A helical minibinder against a bacterial YdhG-like protein

The starting design is a 75-residue minibinder that lays its first helix across the strands and adjoining loops of a bacterial YdhG-like domain-containing protein. All structures and outcomes described here are computed predictions, not laboratory measurements.

Target sequence: MELNDFVAQWTEDPAQVKDVFVELKALLETMDDTQIQFNARPGITYSMRGMKASETKRPLFVMVDVIDDDPSDRWLSVCFYGDLITDPEELGDIVPGGLLGEDGHCFDVEEPEIKDYVIARVKEARASLG

Starting binder sequence: NKNRLAIIFAIKMIDRLEEALEEKGIKVSSEEIFELYFETFEKYAEKMKKYKNIEEVKELYEKLFKKLLEQLLKQ

In silico complex, binder last:
């Protein structure tokens, strides 16, 4: 399943987080030197990775997971390496070892009101990589 | 929700295991990894709840990663 097919098939969204996901996808698509990697794991998670294409050490700068244990009531986990962002409203949590073996600074997106905050973190994370 | 933490650790573990296996040229289905994770995680579930120290949680996560990777490589 490709990323665009997943978005097209996502119809149940009581938490109103699909628009957050679509805006994050659009943001990543507009960023210079940025590649999206998508891993579909139905019933588990759909993962959208934002990666700096020219970076060889640690190209990942954001991981957006759509939690799919209940496909009728999805939510998002949006994770960054902590050295790439600030969290002035302290909305994130540390997930030890949870970002490919390094600690993740992760935000639970269970409602649409956090959208602009998370978008700002994605922009900040990409900028930190130069 | 109590299950949220368990789900987050599971998806992060699956992602990391798939990355490590791919580096070795090995493909295992996410469903197989997920099933193995939950079989192993239930043995450690009470330990995970007891640890309040972030370093202890990370150490347990690393032990679980190494155990699961070793089992998947033997297949």
């Amino acid at each position: 399943m490709e990323l665009n097919d997943f978005v097209a098939q996502w119809t149940e969204d009581p938490a109103q987080v699909k628009d957050v996901f679509v805006e994050l996808k659009a943001l990543l698509e507009t960023m210079d030197d940025t590649q999206i990697q998508f891993n579909a794991r139905p019933g588990i998670t759909y993962s959208m990775r934002g990666m700096k294409a020219s970076e060889t050490k640690r190209p990942l700068f954001v991981m957006v997971d759509v939690i799919d244990d209940d496909p009728s009531d999805r939510w998002l986990s949006v994770c960054f390496y902590g050295d790439l962002i600030t969290d002035p409203e302290e909305l994130g949590d540390i997930v030890p070892g949870g970002l490919l073996g390094e600690d993740g600074h992760c935000f639970d997106v269970e409602e649409p009101e956090i959208k602009d905050y998370v978008i700002a973190r994605v922009k900040e994370a990409r900028a930190s990589l130069g | 929700n109590k299950n949220r933490l368990a789900i987050i650790f599971a998806i992060k573990m699956i992602d990391r295991l798939e990355e490590a296996l791919e580096e070795k040229g090995i493909k295992v289905s996410s469903e197989e990894i997920f099933e193995l994770y939950f079989e192993t995680f239930e043995k450690y579930a009470e330990k995970m709840k007891k640890y309040k120290n972030i370093e202890e949680v990370k150490e347990l996560y690393e032990k679980l990663f190494k155990k699961l990777l070793e089992q998947l490589l033997k297949q």

Helix 1 makes most of the contacts, running from the target's W75, D108 and E110 at one end to its R41 and R49 at the other. Helix 2 touches the target's R41 and I44, and helix 3 lies against the target loop around P96. Every swap is made in the binder, and each mutant is compared with the template, the best design up to that point.

The first mutant is R4Y. In helix 1, R4 rests against the target's W75 and forms salt bridges with its D108 and E110. The modelled interface deteriorates. Tyrosine still meets W75 and hydrogen-bonds to E110, but a neutral ring is probably a poor substitute for a positive charge beside these acids.

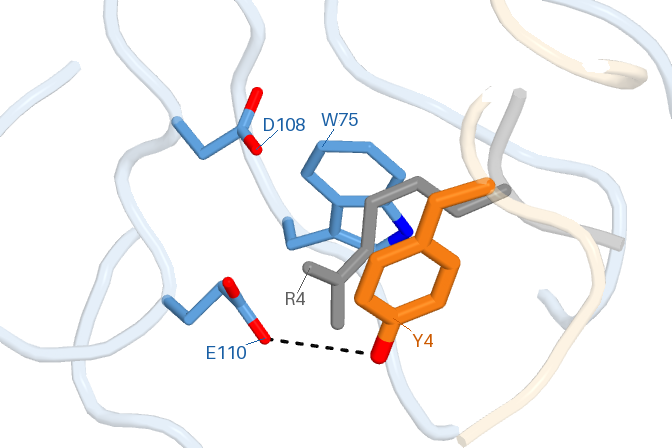
R4Y with the target's W75, D108 and E110; in close-ups the old side chain is gray, the new one orange and target residues blue. Throughout, dashed lines are the polar contacts of just the one model drawn; only those that persist from model to model count as bonds in the text.

R16L/E18R changes two charged residues of helix 1. R16 lies against the target's L100 and G101, while E18 pairs with its R41. This mutant is predicted to weaken binding greatly, and it yields no reliable bound arrangement from which to read contacts. An arginine facing R41 could be repelled, but the effects of the two swaps cannot be separated.

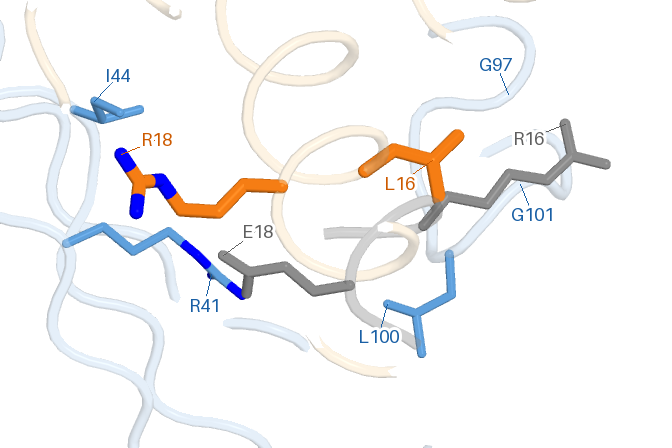
R16L/E18R with the target's R41, I44, G97, L100 and G101.

R4L/I54L replaces R4, the partner of the target's W75, D108 and E110, together with I54 in helix 3, which touches the target's I94 and P96. The modelled interface deteriorates. L54 keeps the isoleucine's contacts, whereas L4 retains only W75. The missing salt bridges are the likelier cause, though neither swap is tested alone.

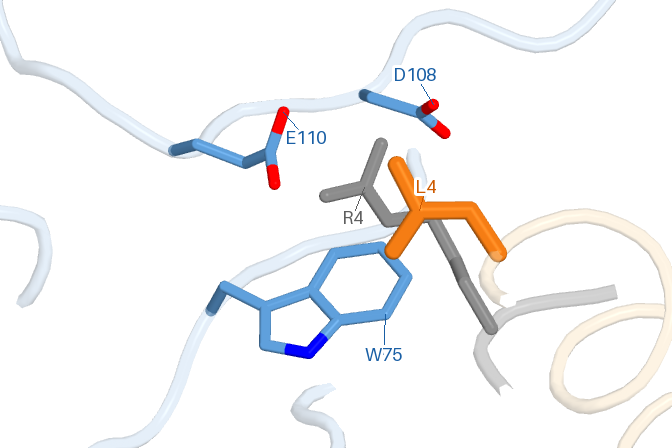
R4L with the target's W75, D108 and E110.

D15A shortens a helix 1 residue that forms salt bridges with the target's R41 and R49 and lies against its M63. The swap is predicted to strengthen binding, and this mutant becomes the template. Alanine only grazes R41, R49 and the target's L100, so the contacts do not explain the gain. Perhaps stripping water from the aspartate costs more than its salt bridges repay; alanine also suits a helix better.

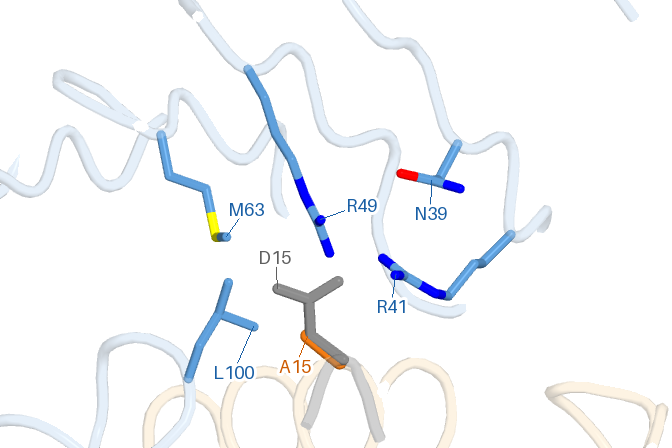
D15A with the target's N39, R41, R49, M63 and L100.

K58L alters helix 3, where K58 leans on the target's P96 and pairs with its D103. The modelled interface deteriorates sharply. Leucine still reaches P96 but cannot form the salt bridge, and the binder's F9 loses the target's V95. The charge pair probably helps hold the binder against this loop.

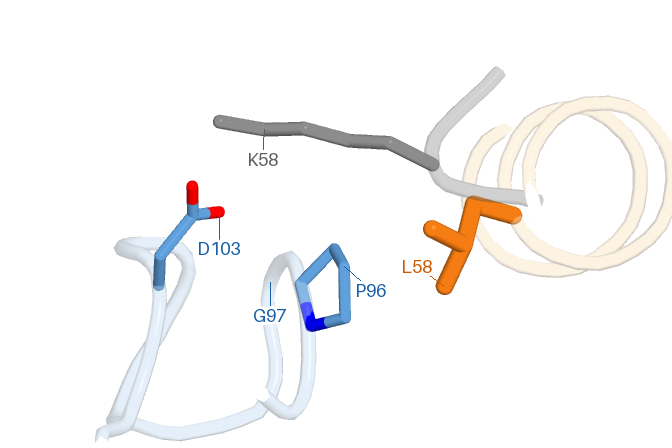
K58L with the target's P96, G97 and D103.

In I8M, the residue replaced is a helix 1 isoleucine nestled against the target's W75 and V95. Predicted binding weakens. Methionine touches W75 and the target's S77 but leaves V95, and the neighbouring F9 loses both V95 and P96. A flexible, unbranched chain seems to fit this hydrophobic patch less well.

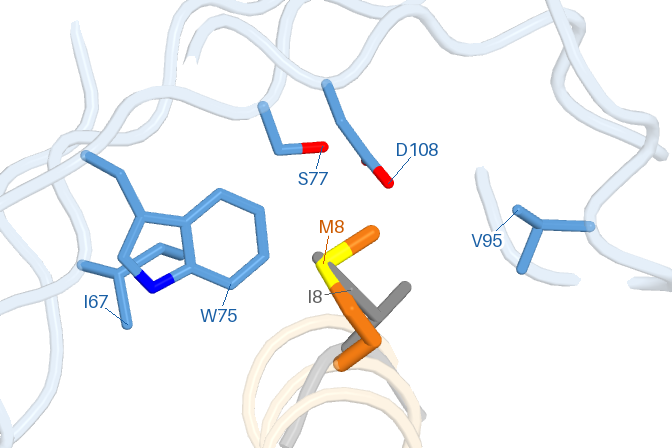
I8M with the target's I67, W75, S77, V95 and D108.

E18D takes one methylene from the glutamate that both lies along the target's R41 and pairs with its charge. The modelled interface deteriorates markedly. Aspartate keeps the salt bridge but no longer packs against the arginine, which suggests that reach matters here as well as charge.

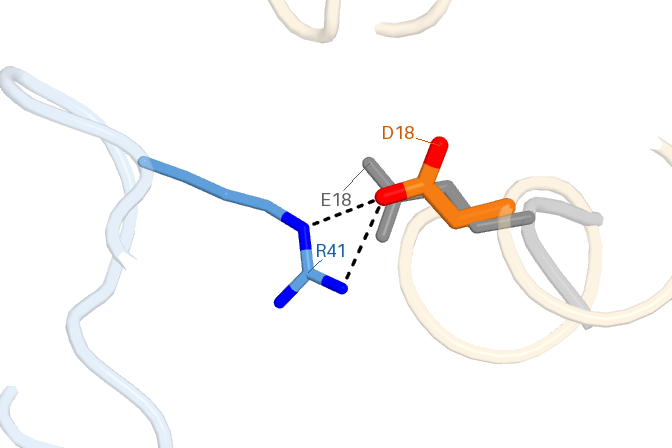
E18D with the target's R41.

I11A/E19M combines two swaps in helix 1. I11 sits against the target's T45 and D65, and E19 pairs with its R49 while touching L100. The mutant is predicted to weaken binding. A11 only brushes the target's I44 and T45, and M19 keeps L100 without the salt bridge. Lost packing, lost charge or both could be responsible.

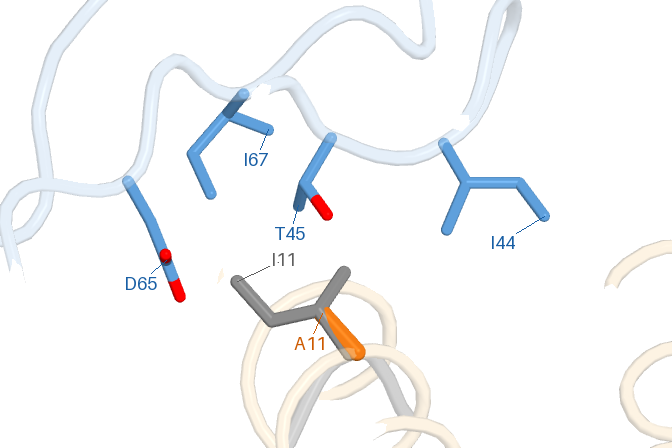
I11A with the target's I44, T45, D65 and I67.

R16E reverses the charge of the residue lying against the target's L100 and G101. A large loss of predicted binding follows. Glutamate touches the same residues, so the contacts alone give no reason. The target loop continues into E102 and D103, however, and its negative charge may favor an arginine nearby and repel an acid.

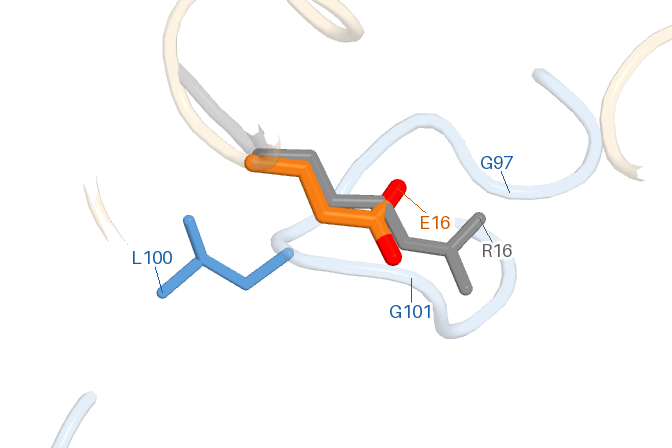
R16E with the target's G97, L100 and G101.

E18L puts a hydrocarbon side chain in place of the glutamate paired with the target's R41. The modelled interface deteriorates severely. Leucine lies against R41 without a salt bridge, and helix 1 shifts its contacts: I8 loses the target's V95, and I11 trades T45 and D65 for I44 and I67. Packing without charge appears as inadequate here as charge without packing.

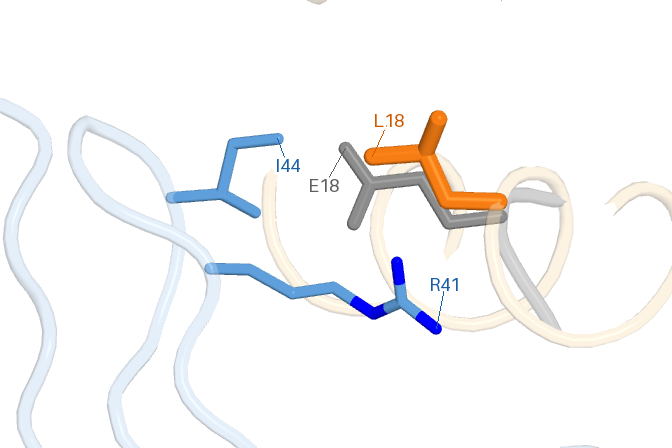
E18L with the target's R41 and I44, the old binder laid onto the new pose.

E19D/S30A shortens E19, which meets the target's R49 and L100, and removes the hydroxyl from S30, a helix 2 residue touching the target's R41. The modelled interface improves, and both swaps enter the template alongside D15A. D19 keeps the R49 salt bridge while giving up L100, and A30 still touches R41. The shorter acid may pair more neatly, or alanine may steady helix 2, but neither can be credited separately.

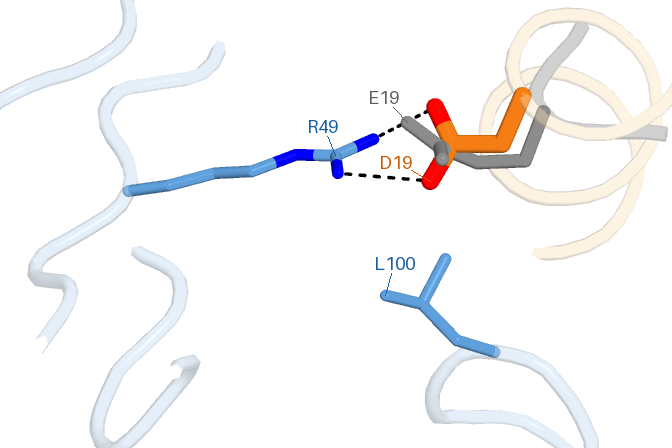
E19D with the target's R49 and L100.

E18S places a small polar residue where glutamate packs and pairs with the target's R41. It is predicted to weaken binding substantially. Serine makes only glancing contact with R41, and farther along the helix the binder's R4 loses its salt bridge to the target's D108. E18 may therefore help position the whole helix.

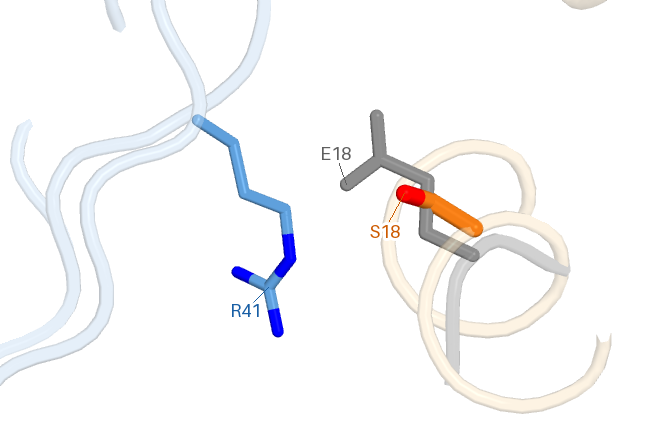
E18S with the target's R41, the old binder laid onto the new pose.

R4K exchanges one base for another at the position that touches the target's W75 and pairs with D108 and E110. The modelled interface is essentially unchanged, and the template keeps arginine. Lysine holds W75 and the E110 salt bridge, though not D108. Set beside the tyrosine and leucine mutants, this suggests that a long, positive side chain is the main requirement.

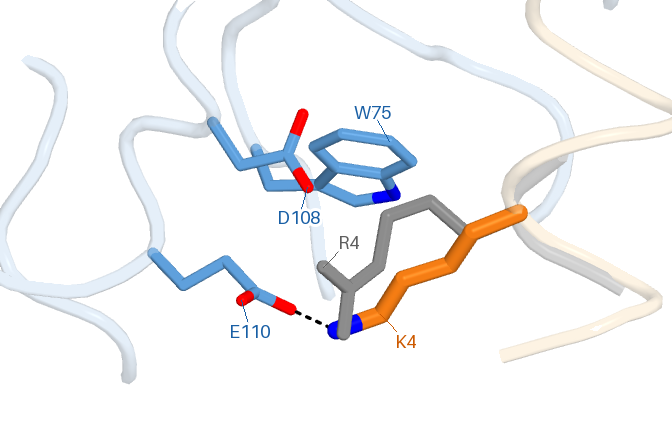
R4K with the target's W75, D108 and E110.

I54N makes a polar residue of the helix 3 isoleucine that touches the target's I94 and P96. Predicted binding strengthens, and the swap joins the template. Asparagine keeps P96 and lets go of I94, while the binder's R4 gains packing against the target's E110. These changes do not clearly explain the gain; the position may be exposed enough to suit a polar group.

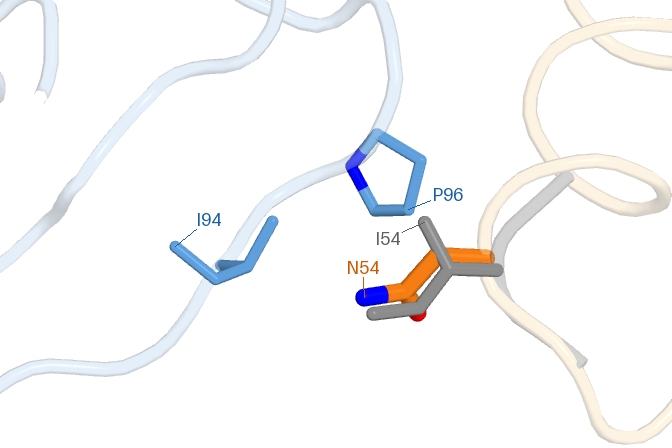
I54N with the target's I94 and P96.

E18S is now tried on the template carrying N54, where E18 still lies along the target's R41 and pairs with it. Again the modelled interface deteriorates sharply. Serine merely skims the target's I44, and the binder's F9 and I11 lose the target's V95 and T45, respectively. The dependence on glutamate evidently persists in this background.

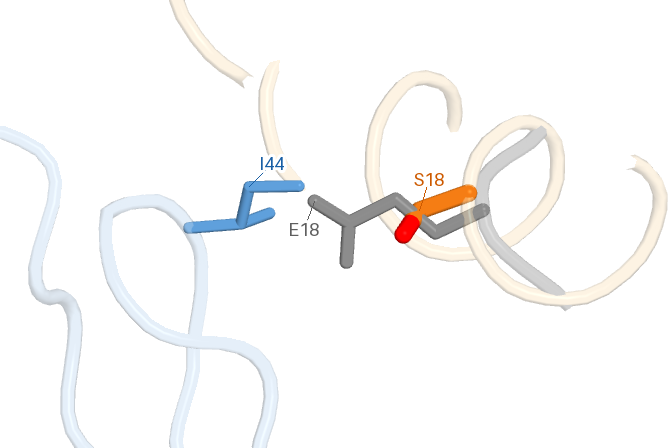
E18S with the target's I44, the old binder laid onto the new pose.

F9L/K58D changes residues on two helices that meet the same stretch of target. F9 covers the target's V95 and P96, and K58 touches P96 and G97 while pairing with D103. The mutant is predicted to bind far more weakly. L9 scarcely reaches V95 and P96. D58 hydrogen-bonds to the G97 backbone but brings a negative charge close to D103. Repulsion would agree with the K58L result, although the loss of the aromatic ring may also contribute.

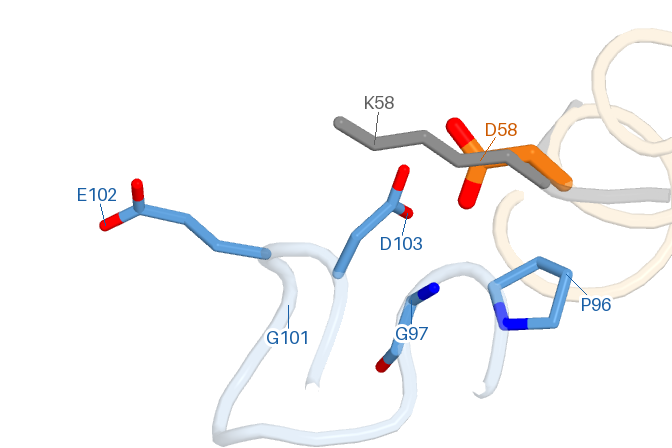
K58D with the target's P96, G97, G101, E102 and D103.

I11V trims a methyl group from the isoleucine against the target's T45 and D65. Predicted binding stays about the same, and the template retains isoleucine. Valine keeps T45 but loses D65, while the binder's K12 gains a hydrogen bond to the target's S77 and loses contact with C79. A smaller branched side chain seems sufficient here.

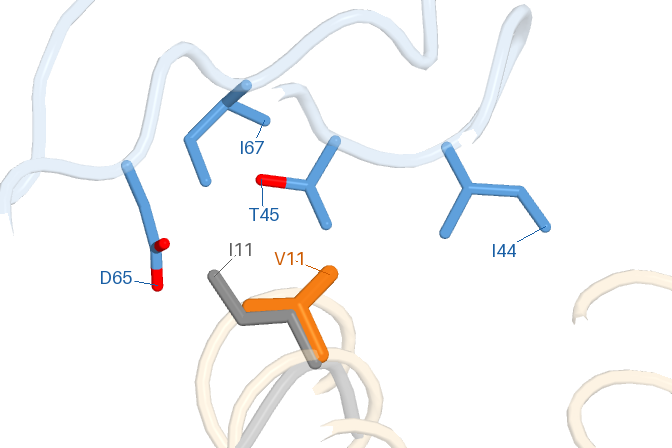
I11V with the target's I44, T45, D65 and I67.

I8L/T40V replaces I8, which meets the target's W75 and V95, and T40, a helix 2 residue with no consistent target contact. The modelled interface deteriorates. V40 also stays clear of the target, while L8 keeps W75 and loses V95, as methionine did. That parallel points to the shape of residue 8, though an indirect effect of T40V cannot be excluded.

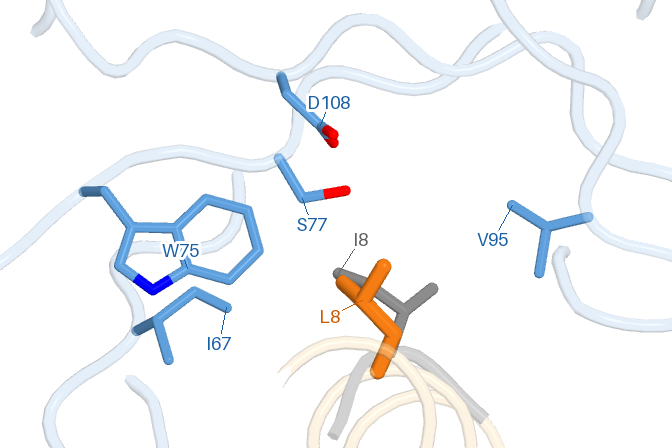
I8L with the target's I67, W75, S77, V95 and D108.

The best design overall is D15A/E19D/S30A/I54N. It is predicted to bind much more strongly than the starting design, and its interface is modelled with confidence.

Final binder sequence: NKNRLAIIFAIKMIARLEDALEEKGIKVSAEEIFELYFETFEKYAEKMKKYKNNEEVKELYEKLFKKLLEQLLKQ

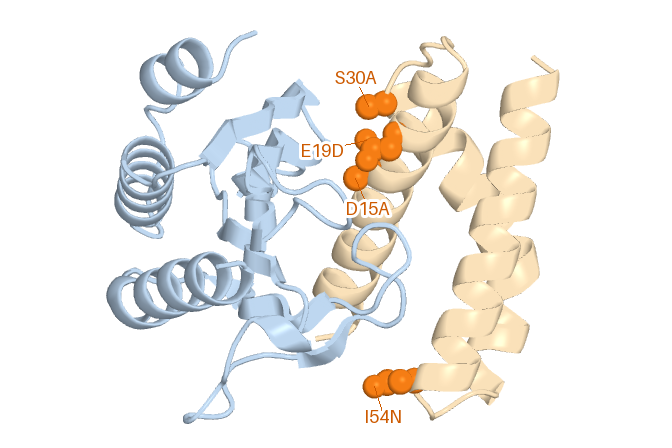
The final complex, with the target pale blue, the binder pale orange and side chains that differ from the start shown as orange spheres.

Against this target, the predictions favor a binder with well-placed charges around a hydrophobic centre. Position 18 calls for glutamate, long enough both to pack and to pair with the target's R41; aspartate, leucine and serine are all costly. Position 58 favors lysine opposite the target's D103, position 16 favors arginine over an acid beside the target's L100 and G101, and position 4 accepts arginine or lysine near its W75 and E110. In the centre, isoleucine at 8 is preferred for spanning the target's W75 and V95, while isoleucine or valine serves at 11. The binder's F9 on the target's V95 and P96, and its K12 paired with the target's D65, also carry the interface, although neither is tested alone.

The predictions also favor smaller side chains at several positions: alanine at 15 despite the lost salt bridges, asparagine at 54, and aspartate at 19 together with alanine at 30. The changes to avoid are removing or reversing the charge at 4, 16, 18 or 58, shortening the acid at 18, and reshaping residue 8 so that it loses the target's V95.